# A helical minibinder against an antibiotic biosynthesis monooxygenase

Let's start with a proline. It sits in a loop of our target, an antibiotic biosynthesis monooxygenase, just ahead of a strand, and its ring lies between two helices of an 88-residue minibinder. Every structure and outcome here is a computed prediction, with no assay behind it.

Here is the target: MITVSNRIPVHPDHSEAFEKRFQERLGLVDKMDGFIAYRLLRPTKEDQPYVVLTFWESEEKFRAWTSSDEFREQHKKERTLGPEAFTGPVQLEVHEIAQESGATLS

And here is the starting binder: DLYGYESIEDLRRNLIELRRLIREVEEEPSFERLMKVVEFANRLYNGFLEVSKKLAGKGYDEELKEVKRDLMKLIRQVQEIIIDLSNR

The two are predicted to dock like this:
């Protein structure tokens, strides 16, 4: 099981608009084989980014999503926020879950 | 890292390359192409900050402003691609 972290530095004045975009998502990625879960992490300090966190059965399953027609067609749609909403470039990280214990989430 | 360039012309040359990488990942997305365009954009952004610092107050303000505008437009395109990984 792996996690994919999209670290997105959003200007605090644009936090509401950014989160609304994710409230209105169609969930196409949620239907992909090997998708497990999605979390949108809000920063607790201004110098921290939002993190869009997804859980996948394997890196192979995530890579299949990145190469899919579903993803290709999705990113051709019009933009929703201007460059002023972001305070820097995004970062994309992939991790294997080496240890886990206790679930407090449902 | 080393895409932080010494001159405005270095930055402009790499804006052209960033545009090419964006077109490539939009036409045929893959994990490798996504990582490549993100890494390139980050290096170019940091390079812009370094060149801006070196040239501050030396008469390049309008050229730096033009480069910044073009860079931020491309950065937003990369941001939208990466956001779409989990937004749809």
């Amino acid at each position: 099981m792996i996690t994919v972290s999209n670290r997105i530095p959003v200007h605090p004045d644009h936090s509401e608009a950014f989160e609304k975009r994710f409230q209105e998502r169609l969930g196409l990625v949620d239907k992909m084989d090997g998708f497990i879960a999605y979390r949108l992490l809000r920063p607790t300090k201004e110098d921290q980014p939002y993190v869009v966190l997804t859980f996948w059965e394997s890196e192979e399953k995530f890579r299949a999503w990145t190469s899919s027609d579903e993803f290709r067609e999705q990113h051709k749609k019009e933009r929703t926020l201007g460059p002023e909403a972001f305070t820097g470039p995004v970062q994309l990280e992939v991790h294997e879950i080496a240890q886990e214990s206790g679930a407090t989430l449902s | 890292d080393l895409y932080g360039y010494e001159s405005i012309e270095d930055l402009r040359r790499n804006l052209i390359e960033l545009r090419r990488l964006i077109r490539e990942v939009e036409e045929e997305p893959s994990f490798e192409r996504l990582m490549k365009v993100v890494e390139f954009a980050n290096r170019l952004y940091n390079g812009f900050l370094e060149v801006s610092k070196k040239l501050a107050g030396k008469g390049y303000d309008e050229e730096l402003k033009e480069v910044k505008r073009d860079l931020m437009k491309l950065i937003r395109q990369v941001q939208e691609i990466i956001i779409d990984l989990s937004n749809r």

That proline is the target's Pro89. The binder's second and third helices also reach across to the target's Phe62 and Phe71, and its tail lies near Arg25. We compare each mutant with the best design so far.

## Leucine in place of Phe31, aspartate in place of Glu32

We begin in the binder's second helix. Phe31 rests against the target's Phe62, Arg63 and Val94, while Glu32 forms a salt bridge with Arg63. The pair of changes is computed to be favorable, and we carry both forward.

Leucine gives up Val94 but adds packing against Glu59 and Thr66, and aspartate keeps the bridge. Shorter side chains may fit this target helix better, though we cannot credit either alone.

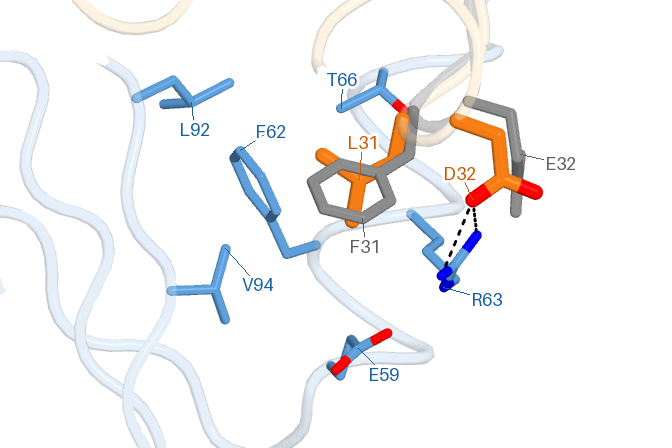
Leucine in place of Phe31 and aspartate in place of Glu32 near the target's Phe62, Arg63 and Thr66, with old side chains gray, new ones orange and target residues blue. Throughout, dashed lines are the polar contacts of just the one model drawn; the description keeps to bonds found in a majority of the models.

## Aspartate in place of Glu80

In the binder's third helix, Glu80 pairs with the target's Arg21. The mutant ranks about level, so glutamate stays. Aspartate loses the salt bridge and hydrogen-bonds to the target's Thr80, which suggests that the bridge is dispensable.

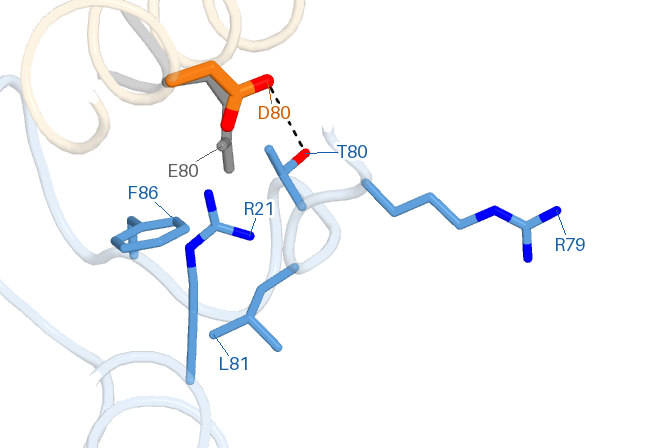
Aspartate in place of Glu80, with the target's Arg21, Arg79 and Thr80.

## Glutamine in place of Glu27, isoleucine in place of Val38

Glu27, in the binder's first helix, makes a backbone hydrogen bond with the target's Arg72. Val38, in the second, touches the target's Val90 and Gln91. This mutant ranks lower.

Glutamine only grazes Arg72, and isoleucine trades Gln91 for Leu92. Removing an acid near an arginine could be the cost, but the changes come together.

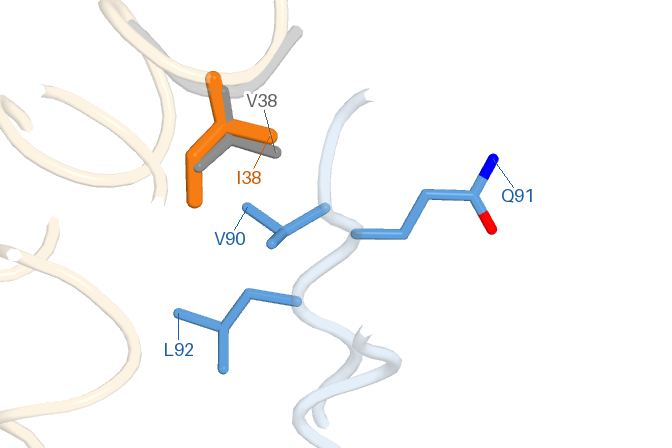
Isoleucine in place of Val38, with the target's Val90, Gln91 and Leu92.

## Isoleucine in place of Leu85

Near the end of the binder's third helix, Leu85 nestles among the target's Phe62, Phe71 and Leu92, with a backbone hydrogen bond to Trp65. The change is computed to be unfavorable.

Isoleucine keeps all those partners, so the contacts offer no explanation. Perhaps branching next to the backbone suits the pocket or the helix less well.

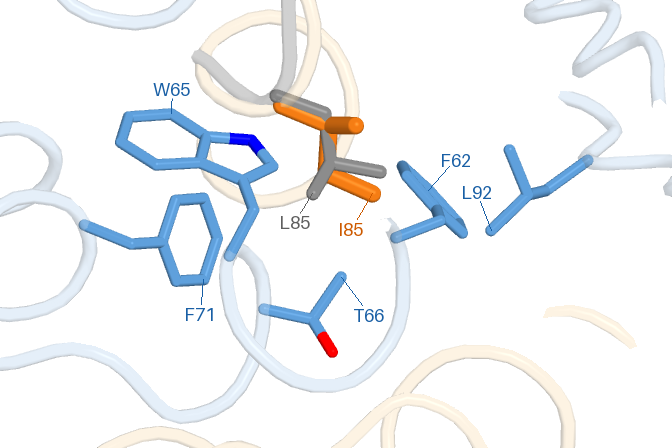
Isoleucine in place of Leu85, with the target's Phe62, Trp65, Phe71 and Leu92.

## Glutamine in place of Leu85

Take the same binder leucine, among the same hydrophobic neighbors, and make it polar. The mutant ranks far lower.

Glutamine holds on to the target's Trp65 and Phe71 but loses Phe62 and Leu92. An amide is probably costly to bury here. Together, the substitutions suggest that both leucine's shape and its nonpolar character matter.

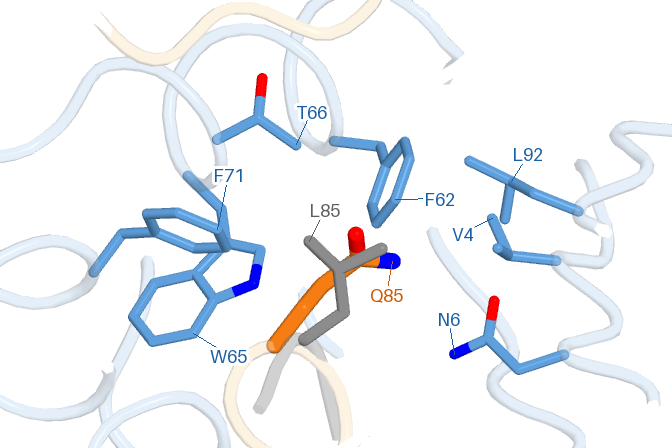
Glutamine in place of Leu85, with the target's Phe62, Trp65, Phe71 and Leu92.

## Tyrosine in place of Arg88

The binder's last residue, Arg88, leans on the target's Leu26 and Gln74. With tyrosine, the ranking hardly moves, and we keep arginine.

Yet tyrosine touches the target's Arg25, Val29, Phe35, Tyr38 and Thr54 and adds backbone hydrogen bonds. A chain end may be too mobile for such contacts to count for much.

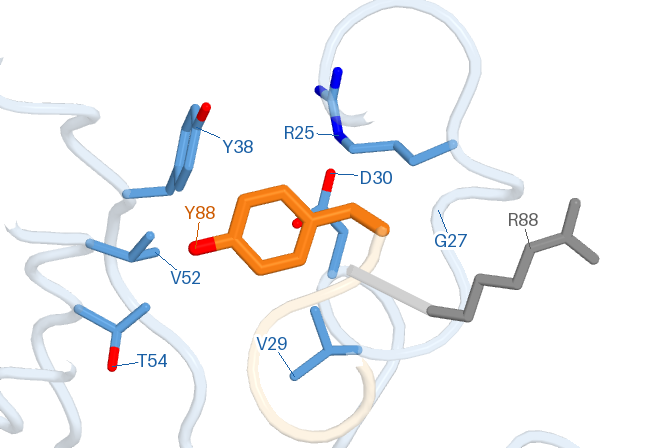
Tyrosine in place of Arg88, with the target's Arg25, Val29, Tyr38 and Thr54.

## Asparagine in place of Gln79

From the binder's third helix, Gln79 lies against the target's Phe86 and Val90 and hydrogen-bonds to the backbone of Gly88. This change is computed to be strongly favorable, and it joins the best design so far.

Asparagine keeps those contacts, adds packing against Pro89 and bonds to the backbone of Val90 too. One carbon shorter, it apparently sets its amide where it can bond on both sides of the proline. Nearby, the binder's Tyr45 gains a hydrogen bond to the backbone of the target's Thr87.

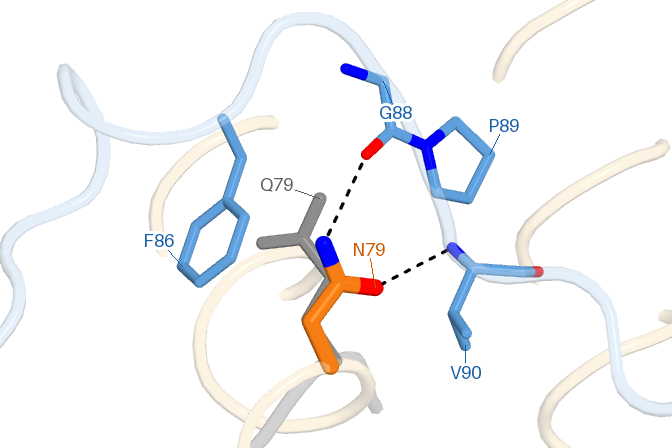
Asparagine in place of Gln79, with the target's Phe86, Gly88, Pro89 and Val90.

## Leucine in place of Lys73

Earlier in that binder helix, Lys73 just brushes the target's Pro83. The change is computed to be neutral, and we leave it behind. Leucine does settle against Pro83, but the contact may be too peripheral to matter.

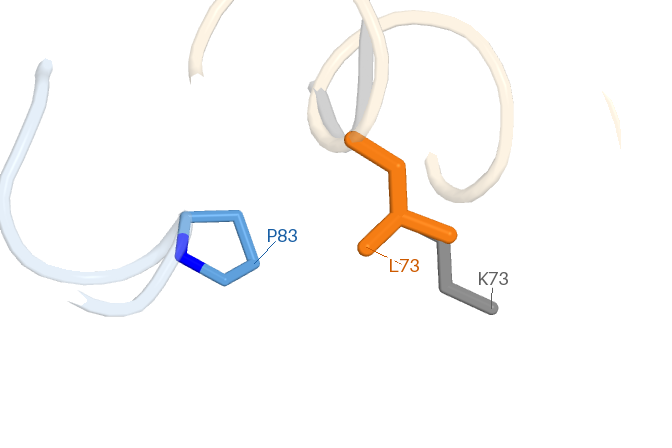
Leucine in place of Lys73, with the target's Pro83.

## Serines in place of Asn42 and Asn79

Both binder asparagines touch the target's Pro89 and hydrogen-bond to the backbone of Val90, and Asn79 also bonds to Gly88. The double mutant ranks lower.

Ser42 still touches Pro89, and Ser79 retains only Phe86. All those hydrogen bonds are gone, presumably because serine is too short, although we cannot divide the loss between the positions.

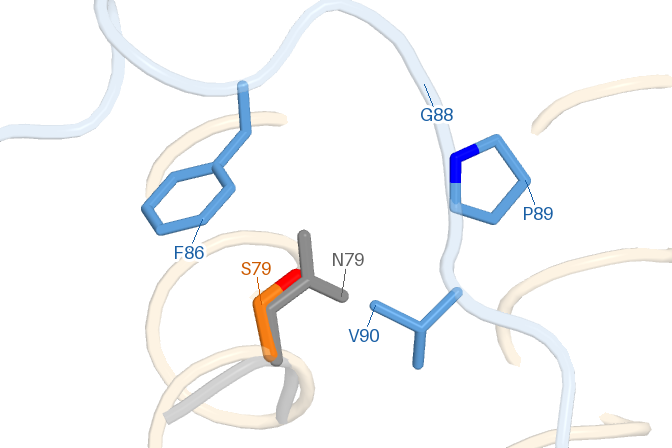
Serine in place of Asn79, with the target's Phe86, Gly88, Pro89 and Val90.

## Threonine in place of Glu26, glutamine in place of Glu80

The binder's Glu26 meets the target's His75 through packing and a backbone hydrogen bond. Its Glu80 bridges to Arg21 and touches Arg79. We get much the same ranking and keep both glutamates.

Threonine scarcely reaches the target's Arg72 and His75, while glutamine shifts to Thr80. Neither acid seems essential.

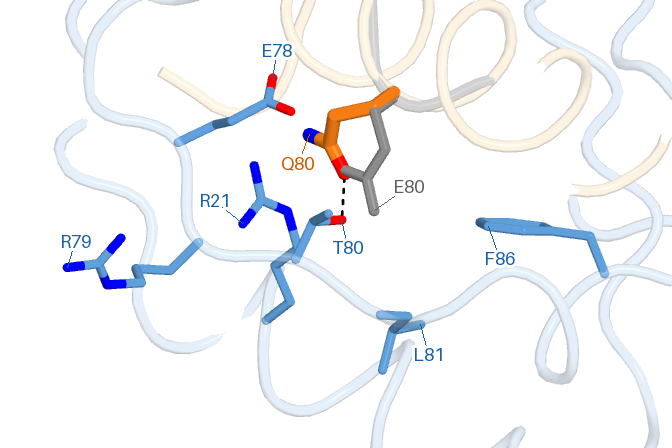
Glutamine in place of Glu80, with the target's Arg21, Arg79 and Thr80.

## Aspartate in place of Asn87

In the binder's tail, Asn87 touches and hydrogen-bonds to the target's Gln74. This mutant ranks neither higher nor lower, so asparagine remains.

Aspartate keeps that bond and lies along the target's loop from Leu26 to Val29, bonding to the backbone of Gly27 and Leu28. These bonds may only repay the cost of taking a charge out of water.

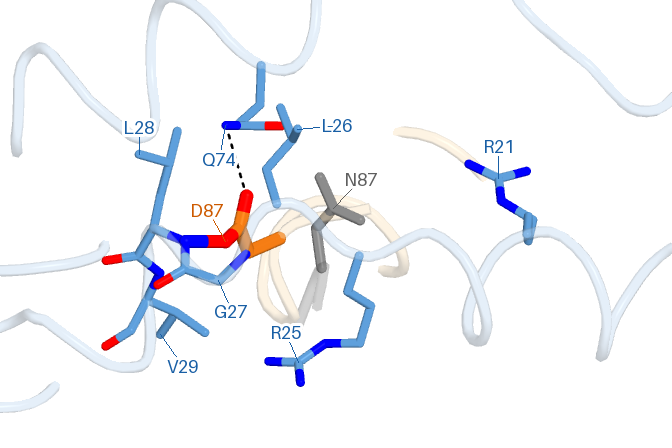
Aspartate in place of Asn87, with the target's Leu26, Gly27, Leu28, Val29 and Gln74.

## Glutamine in place of Glu80

Now we change the binder's Glu80 alone, beside the target's Arg21 and Arg79. The computed effect is negligible, and glutamate stays. Glutamine makes only faint contact with either arginine, again suggesting that this salt bridge contributes little.

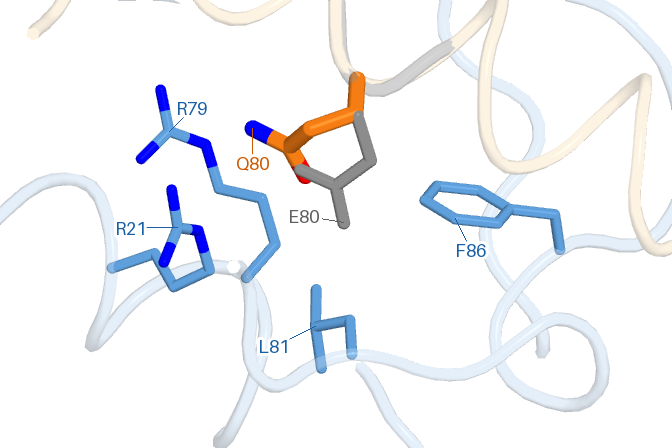
Glutamine in place of Glu80, with the target's Arg21, Arg79 and Phe86.

## Glutamine in place of Leu31, leucine in place of Ala41

Back in the binder's second helix, Leu31 sits against the target's Phe62, Arg63 and Thr66, and Ala41 hardly reaches Pro89. The pair ranks about even, and we adopt neither.

Gln31 keeps those neighbors and hydrogen-bonds to the target's Glu59, while Leu41 presses on Pro89. Position 31 may tolerate a polar group, or the changes may cancel.

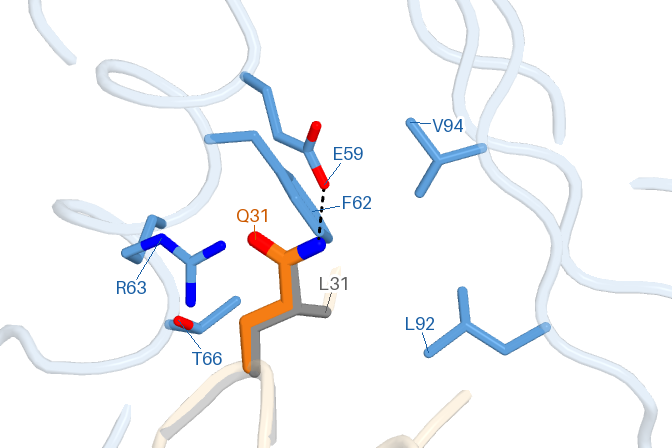
Glutamine in place of Leu31, with the target's Glu59, Phe62, Arg63 and Thr66.

## Phenylalanine in place of Tyr45

Further along that helix, the binder's Tyr45 covers the target's Gly88 and Pro89 and bonds to the backbone of Thr87. Removing its hydroxyl leaves the ranking essentially unchanged, and we retain tyrosine. Phenylalanine preserves the packing, so the lost hydrogen bond appears optional.

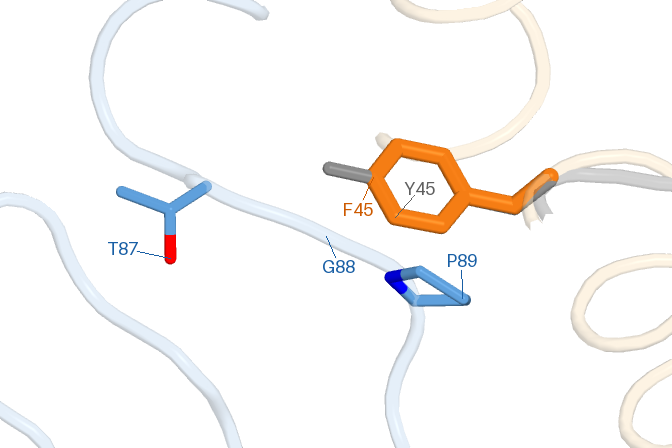
Phenylalanine in place of Tyr45, with the target's Thr87, Gly88 and Pro89.

## Isoleucine in place of Tyr45, phenylalanine in place of Asn87

Again we start from the binder's Tyr45 over the proline loop and its Asn87 bonded to the target's Gln74. This combination is computed to be unfavorable.

Isoleucine touches only Pro89. Phenylalanine leaves Gln74 for the target's Arg21, Phe22 and Arg25, with a backbone bond to Leu26. Either losing the ring at 45 or rerouting the tail could be responsible.

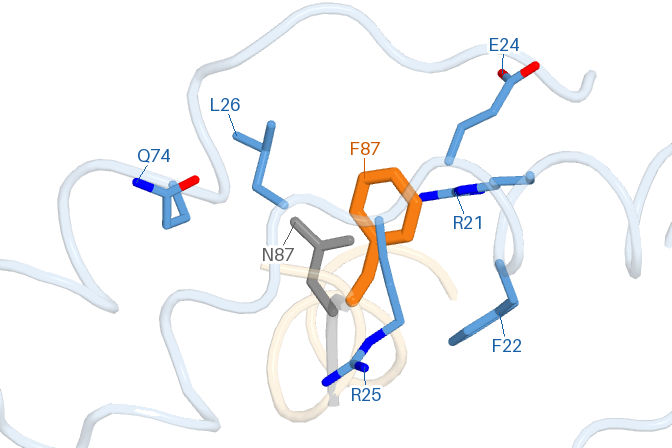
Phenylalanine in place of Asn87, with the target's Arg21, Phe22, Arg25 and Gln74.

## Isoleucine in place of Val38

The binder's Val38 now touches just the target's Val90. On its own, isoleucine is computed to be about neutral, so valine stays.

The larger side chain reaches the target's Leu92, but contacts elsewhere loosen, possibly offsetting that. This points toward the Glu27 change as the earlier pair's problem, tentatively, since position 79 has changed in between.

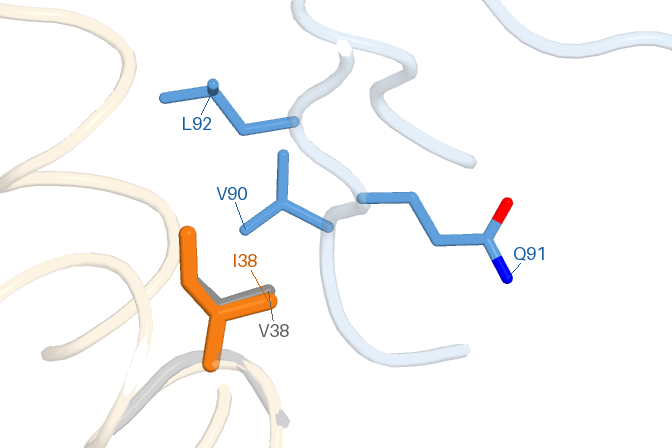
Isoleucine in place of Val38, with the target's Val90, Gln91 and Leu92.

## What this target wants

The best design overall carries Leu31, Asp32 and Asn79. It ranks far higher than the start, and its interface is predicted with confidence.

Here is its sequence: DLYGYESIEDLRRNLIELRRLIREVEEEPSLDRLMKVVEFANRLYNGFLEVSKKLAGKGYDEELKEVKRDLMKLIRQVNEIIIDLSNR

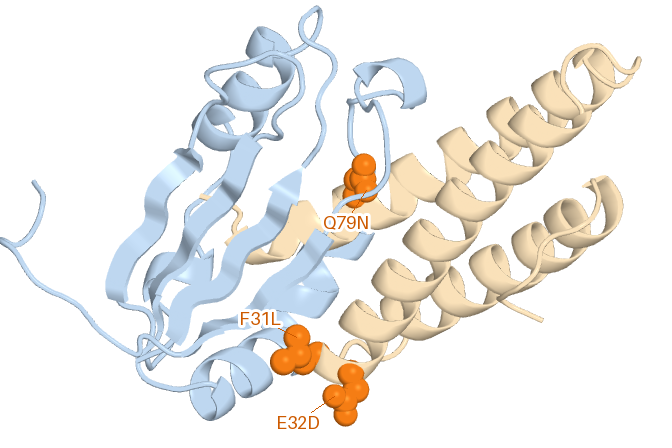
The whole final complex, with the target pale blue, the binder pale orange and side chains that differ from the start as orange spheres.

The predictions favor two anchors. One is asparagine at binder position 79, bonding to the target's backbone on either side of Pro89, with the binder's Asn42 and an aromatic ring at 45 alongside. The other is leucine at binder position 85, among the target's Phe62, Phe71 and Leu92. They also favor the binder's Leu31 and Asp32, as a pair, against the helix bearing the target's Arg63.

They argue against isoleucine and especially glutamine at 85, and against shortening both asparagines to serine. Glutamine at 27 with isoleucine at 38 is also disfavored, as is isoleucine at 45 with phenylalanine at 87. The charge at binder position 80 looks negotiable, and extra contacts from the tail bring no predicted gain in binding.